Engineer: The target is a DEAD/DEAH box helicase from Klebsiella pneumoniae, possibly a single domain: SQTGSGKTAAFLLPTLNGLATEDTFVPFKERMKAVTQPNILVISPTRELAQQVCQDAIAFVRHMKGVRIAAIMGGMPFGKQIQQLKGAQVVVATPGRLLDLVNRRQIKLDKVDALIVDEADRMLDLGFSEDLEAIS

The starting binder is a nanobody, numbered sequentially along its chain: QVQLVESGGGLVQPGGSLRLSCAASGSVSRFDIMGWYRQAPGEQRESVASMLIVGIADYADSVKGRFTISRDNAKNTVALQMNSLKPEDTAVYYCHAKVLRGGRPVSYWGQGTQVTVSS

Predicted complex (target, then binder):
């Protein structure tokens, strides 16, 4: 029952520390004015796993200046997710809603420097890959 | 050592199609992101399309709906199907692959393949 979320959160710690120390960190004020271009992308297969990873990451970074994390998942109010997305450097997402937001130009993935795929075997199975191909 | 080799470029009339392919070889067996950039003379290199290892693709606004990126993770290949080509698509197209190791990204680039769209 703890599989995935605990391992993913532990994997996030070095990557999150890197954000706090990188010279290329764009100030929040400037990030709010542009389309969201996260540096860290975590992809989780379910809303529940995405929520847990996001909660763990927020707890870790609460003392780090300027780090903003957004949770992007289906079944949640779209408007609130767009607001949370503004200025986010870390995005934790389920695949379907992420694709939806990419297609709506609310997020660009061209500055992703770290990619974490939670439960990768589950998400790389043919069913998930085929769903993504059908949408695109 | 990693080598990216592009193919499929050439001269095509406006409205035509081309398919670019890129194969990766060398010591890296897994790329977290593969994609395509392009550079026209006097311009900065710009992202055209990229695809995460899990199959999520992102496109530049200027090519969305006309270009389709695909990748084969087992063969370490990425392709770009370019339809409805316009003169402004003329550029050198570069294959790009990124490895996210230890929190420090490493990018690899191909030598580029010329795409010219002209009547």
């Amino acid at each position: 029952s703890q599989t995935g979320s605990g391992k993913t959160a532990a994997f996030l710690l070095p990557t999150l520390n890197g954000l706090a120390t990188e010279d290329t960190f764009v100030p929040f004020k400037e990030r709010m004015k542009a389309v969201t271009q996260p540096n860290i992308l975590v992809i989780s297969p379910t809303r529940e796993l995405a929520q847990q990873v996001c909660q763990d990451a927020i707890a870790f970074v609460r003392h780090m200046k300027g780090v903003r994390i957004a949770a992007i998942m289906g079944g949640m109010p779209f408007g609130k997710q767009i607001q949370q997305l503004k200025g986010a450097q870390v995005v934790v997402a389920t695949p379907g809603r992420l694709l939806d937001l990419v297609n709506r130009r609310q997020i660009k993935l061209d500055k992703v420097d770290a990619l974490i795929v939670d439960e990768a075997d589950r998400m790389l199975d043919l069913g998930f890959s085929e769903d993504l191909e059908a949408i695109s | 050592q990693v080598q990216l080799v592009e193919s499929g470029g050439g001269l095509v009339q406006p409205g035509g199609s081309l398919r670019l392919s890129c194969a990766a070889s060398g010591s890296v067996s897994r790329f977290d992101i593969m994609g395509w950039y392009r550079q026209a003379p006097g311009e900065q290199r710009e992202s055209v399309a990229s695809m995460l290892i899990v199959g999520i693709a992102d496109y530049a606004d200027s090519v969305k709906g006309r270009f389709t990126i695909s990748r084969d993770n087992a063969k370490n290949t990425v392709a770009l199907q370019m339809n409805s080509l316009k003169p402004e698509d003329t550029a050198v197209y570069y294959c790009h692959a990124k490895v996210l190791r230890g929190g420090r990204p490493v990018s690899y680039w191909g030598q580029g393949t010329q795409v010219t769209v002209s009547s």

Where does it sit?

Analyst: Its CDR2 covers a hydrophobic patch including target Leu98, Leu109, Leu115 and Val117, while CDR1 and CDR3 meet the stretch from Val112 to Leu115. Target Arg105, Lys108 and Asp113 form salt bridges with it. Every structure and outcome here is computed, not measured. Each round is compared with the baseline, the best design so far.

Engineer: True or false: lysine in place of binder Leu52 loosens binding.

Analyst: True, predicted binding is far weaker. Leu52 rests against target Leu109 and Leu115, and with lysine no reliable pose emerges. A charge probably suits that greasy spot poorly.

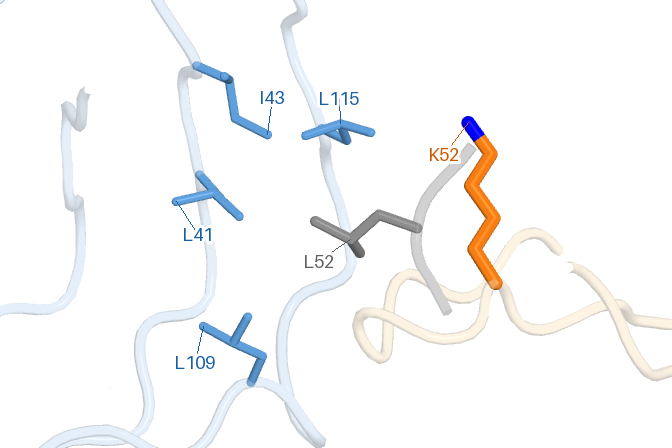
Lysine in place of Leu52 near target Leu109 and Leu115, with the old side chain gray, the new orange and target residues blue. Only one of the repeated predictions is pictured each time, with dashes for its possible hydrogen bonds; the text goes by what most predictions agree on, which may be fewer bonds.

Engineer: Does glycine in place of binder Leu100 gain affinity?

Analyst: Yes, predicted affinity improves, making this the baseline. Leu100 lies against target Asp113, Ala114 and Leu115, whereas glycine only grazes Asp113. The pose shifts, bringing binder Asp32 to target Leu115 and binder Ile56 to Pro95, which may outweigh the loss.

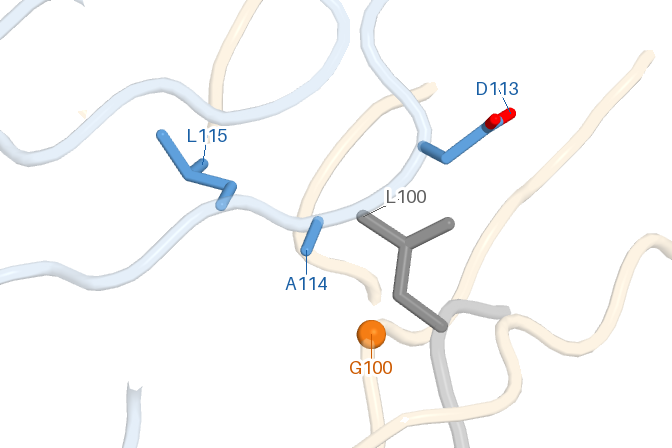
Glycine in place of Leu100, beside target Asp113, Ala114 and Leu115.

Engineer: Is binding worse with leucine in place of binder Ile56 and asparagine in place of Lys98?

Analyst: Yes, far worse by prediction, with no dependable pose. In the baseline, Ile56 nestles against target Pro95, Leu98 and Leu99. Lys98 forms a salt bridge with Asp113 and a hydrogen bond to Val112's backbone. Short, neutral asparagine cannot supply that bridge, but either change could be responsible.

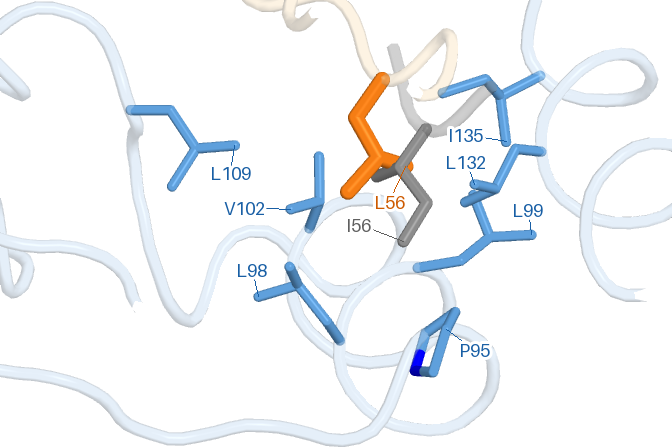
Leucine in place of Ile56, among target Pro95, Leu98 and Leu99.

Engineer: True or false: leucine in place of Ile56, with valine in place of binder Asp58, weakens binding.

Analyst: True, the computed loss is large, and the pose is uncertain. Asp58 touches target Val102, Lys108 and Leu109, hydrogen-bonding to Leu109's backbone as valine's side chain cannot. Both rounds with Leu56 fare badly, but neither isolates it.

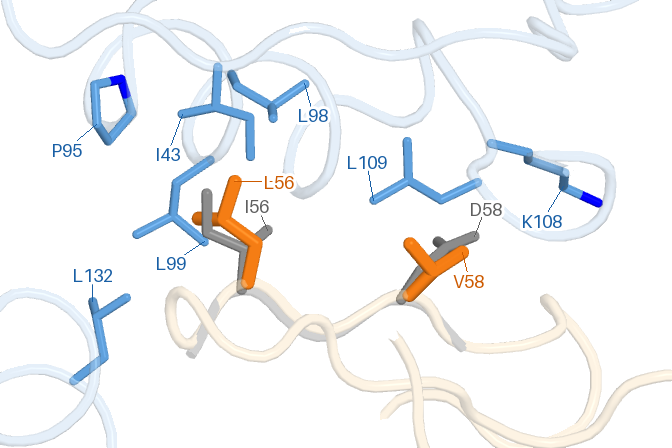
Valine in place of Asp58 and leucine in place of Ile56, laid onto the earlier pose near target Leu98, Lys108 and Leu109.

Engineer: Do leucine in place of binder Gly55 and glutamate in place of Asp58 raise affinity?

Analyst: No, expected affinity drops sharply, and no convincing pose forms. Gly55 just brushes target Ser129 and Leu132. Leucine might crowd them, or the longer glutamate might misplace the hydrogen bond to Leu109.

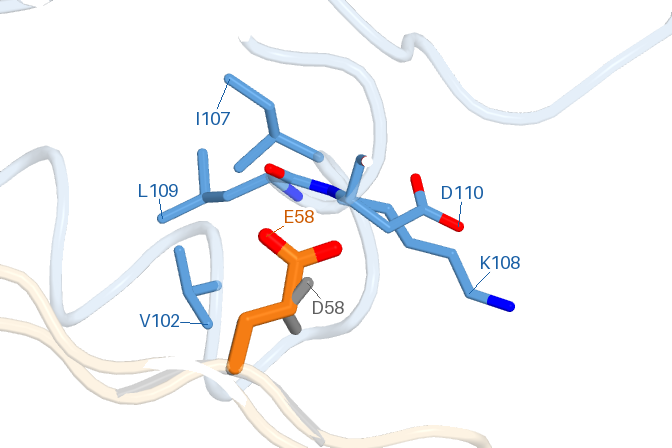
Glutamate in place of Asp58, laid onto the earlier pose near target Val102, Lys108 and Leu109.

Engineer: Is phenylalanine in place of binder Asp32 worse?

Analyst: No, predicted binding is about equivalent, so the baseline stays. The ring keeps target Leu115 and adds Val112, Asp113 and Leu126. But the pose moves, separating binder Ile33 from Val112, Leu52 from Leu115 and Val54 from Val117. Gains and losses seem to cancel.

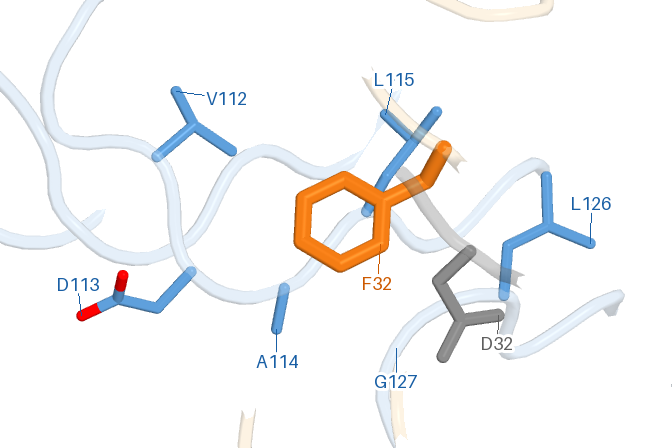
Phenylalanine in place of Asp32, near target Val112, Asp113, Leu115 and Leu126.

Engineer: True or false: leucine in place of binder Arg101, with tyrosine in place of Val106, loosens binding.

Analyst: False, the modelled binding is tighter, and both changes enter the baseline. Neither position touches the target consistently, before or after, so contacts don't explain it. An effect on CDR3's shape is possible, though neither change can be credited alone.

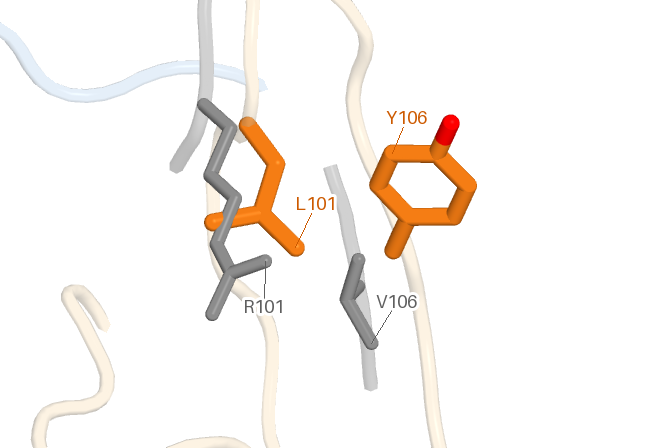
Leucine in place of Arg101 and tyrosine in place of Val106, with no target residue close enough to draw.

Engineer: Does valine in place of binder Asp32 gain affinity?

Analyst: No, predicted affinity falls a long way. Valine keeps target Leu115 and adds Gly127, but the pose shifts. Binder Ile53 gains Leu126, Val54 trades Val117 for Leu115, and Ile56 loses Leu132. That rearrangement of CDR2 may be the cost.

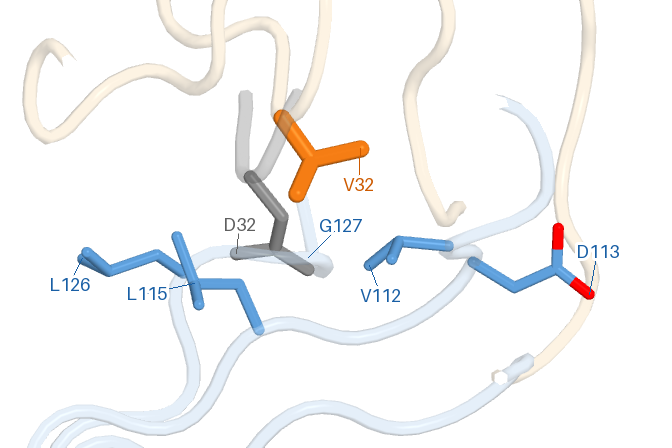
Valine in place of Asp32, near target Leu115, Leu126 and Gly127.

Engineer: Is leucine in place of binder Gly100 worse?

Analyst: No, it is predicted to bind better and joins the baseline. Glycine has no lasting contact here, while leucine reaches target Ala114 and Ile116, and binder Ile33 gains Leu115. This restores the starting residue with different partners, so its value apparently depends on the pose and the surrounding loop.

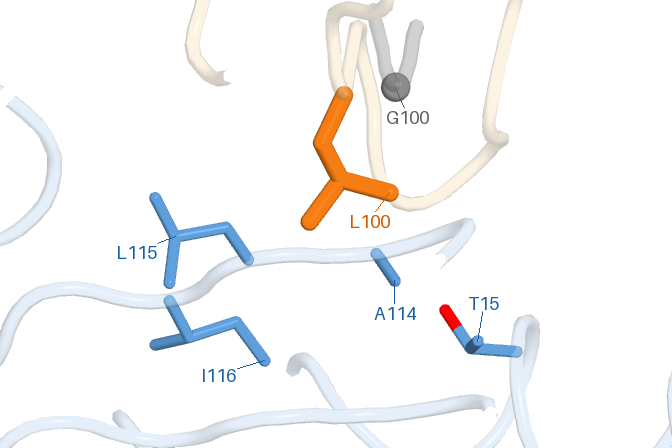
Leucine in place of Gly100, near target Ala114, Leu115 and Ile116.

Engineer: True or false: phenylalanine in place of binder Val54 binds less tightly.

Analyst: True, according to the prediction. Valine sits against target Val117, and the ring adds Ile43, Leu115 and Leu132. The extra contacts don't account for a loss, though the bulk may strain the fit.

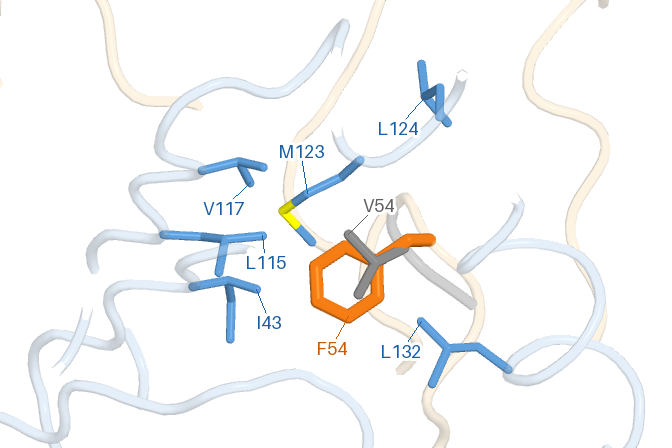
Phenylalanine in place of Val54, among target Ile43, Leu115, Val117 and Leu132.

Engineer: Is tyrosine in place of binder Asp32 an affinity gain?

Analyst: No, computed affinity is much lower. Aspartate leans on target Leu115, while tyrosine yields no trustworthy pose. Phenylalanine is tolerated on an earlier baseline, so either the hydroxyl or the altered CDR3 could matter.

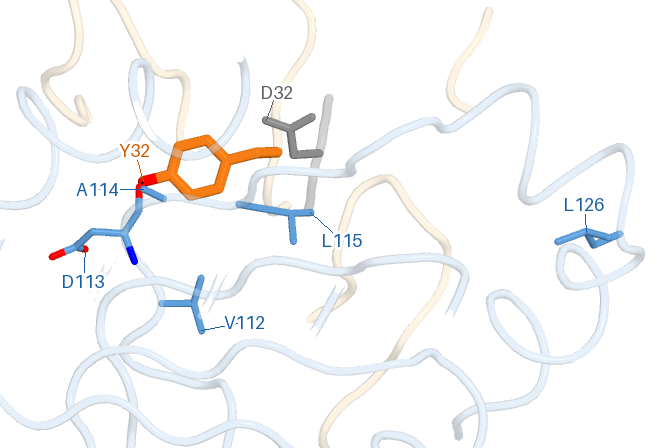
Tyrosine in place of Asp32, near target Val112, Leu115 and Leu126.

Engineer: Is leucine in place of Asp32 worse?

Analyst: Yes, predicted binding is far worse, and no settled pose replaces the one with aspartate against target Leu115. Despite that greasy neighbour, none of the hydrophobic replacements improves the prediction. Aspartate may help shape CDR1, but contacts leave the reason open.

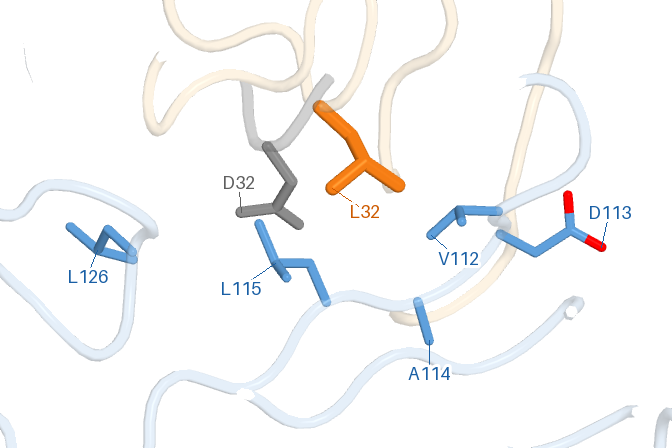
Leucine in place of Asp32, near target Val112, Leu115 and Leu126.

Engineer: True or false: asparagine in place of binder Arg30, with methionine in place of Ile33, weakens binding.

Analyst: True, the modelled binding is weaker. Position 30 loses a glancing touch on target Leu124, and methionine keeps Val112 but gives up Leu115. Binder Gly103 also loses its backbone hydrogen bond to target Thr15. Any of these losses could contribute.

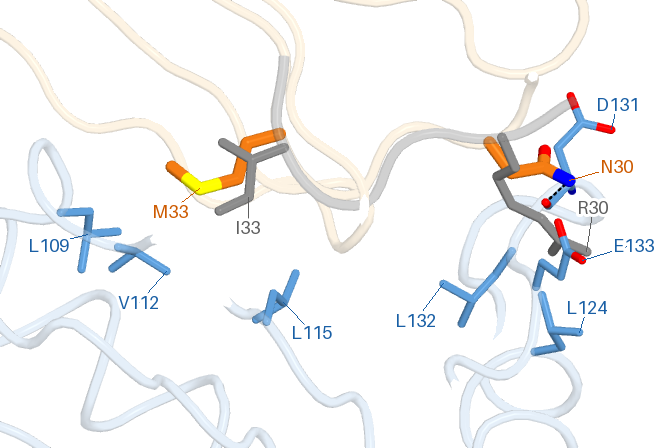
Asparagine in place of Arg30 and methionine in place of Ile33, near target Val112, Leu115 and Leu124.

Engineer: Does phenylalanine in place of binder Leu52 improve affinity?

Analyst: No, it greatly reduces predicted affinity, leaving no credible pose. Since lysine also fares badly, the space by target Leu109 and Leu115 seems to need leucine's size and shape as well as its hydrophobicity.

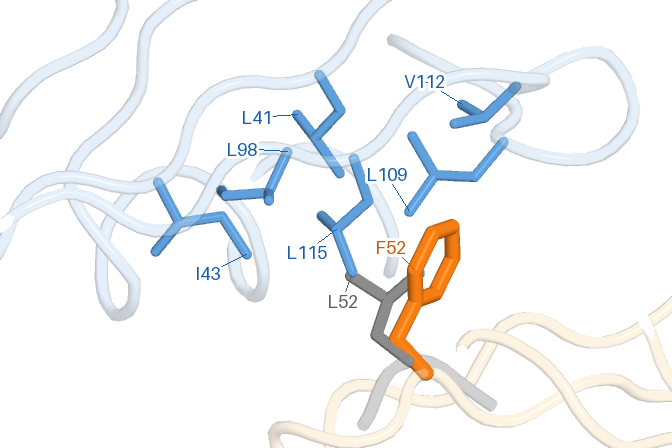
Phenylalanine in place of Leu52, near target Leu109, Val112 and Leu115.

Engineer: Is phenylalanine in place of binder Tyr59 worse?

Analyst: No, expected binding is about the same, and tyrosine stays. The hydrogen bond to target Lys108 comes from the binder's backbone and survives. The ring gains target Ala134, Ile135 and Ser136, and binder Met51 gains Leu132, Glu133 and Ala134, without evident benefit.

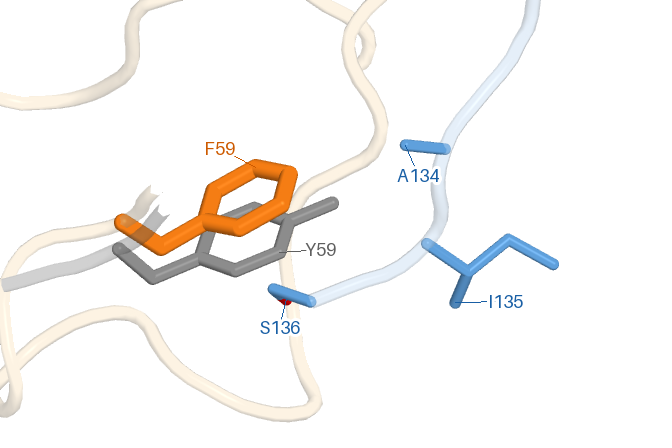
Phenylalanine in place of Tyr59, near target Ala134, Ile135 and Ser136.

Engineer: Which design comes out best?

Analyst: The baseline from the round that restores Leu100: QVQLVESGGGLVQPGGSLRLSCAASGSVSRFDIMGWYRQAPGEQRESVASMLIVGIADYADSVKGRFTISRDNAKNTVALQMNSLKPEDTAVYYCHAKVLLGGRPYSYWGQGTQVTVSS

Its interface is confidently modelled, and it is predicted to bind far better than the start. Yet it differs only by Leu101 and Tyr106, neither of which makes steady target contact when introduced.

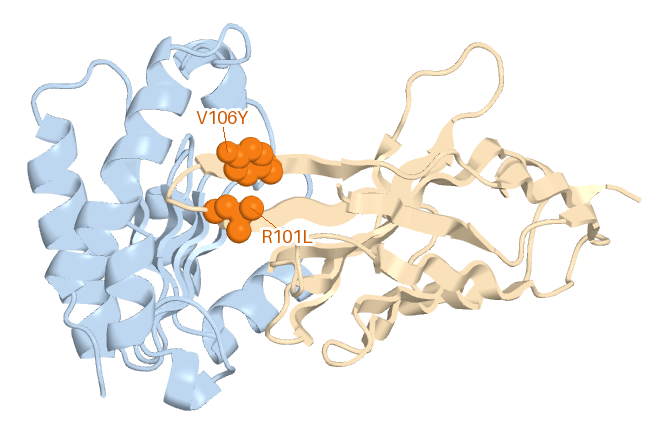
The final complex, target pale blue and binder pale orange, with side chains that differ from the start as orange spheres.

Engineer: So what does this target want from a binder?

Analyst: The predictions favor medium-sized aliphatic side chains on its hydrophobic patch: binder Leu52 against target Leu109 and Leu115, Val54 against Val117, Ile56 against Pro95, Leu98 and Leu99, and Ile33 against Val112 and Leu115. In CDR3 they favor Leu100 against Ala114 and Ile116, accompanied by Leu101 and Tyr106.

Around that core they favor keeping the polar links: binder Asp58 to target Leu109's backbone, Lys98 to Asp113 and Val112's backbone, and Asp61 to Arg105. The support for Ile33, Ile56, Asp58 and Lys98 comes from paired changes, and Asp61 is never varied. Position 59 accepts tyrosine or phenylalanine.

They argue against lysine or phenylalanine at binder position 52, phenylalanine at 54, and valine, leucine or tyrosine at 32. Added contacts alone are no guarantee of better predicted binding, especially when they displace CDR2 from its patch.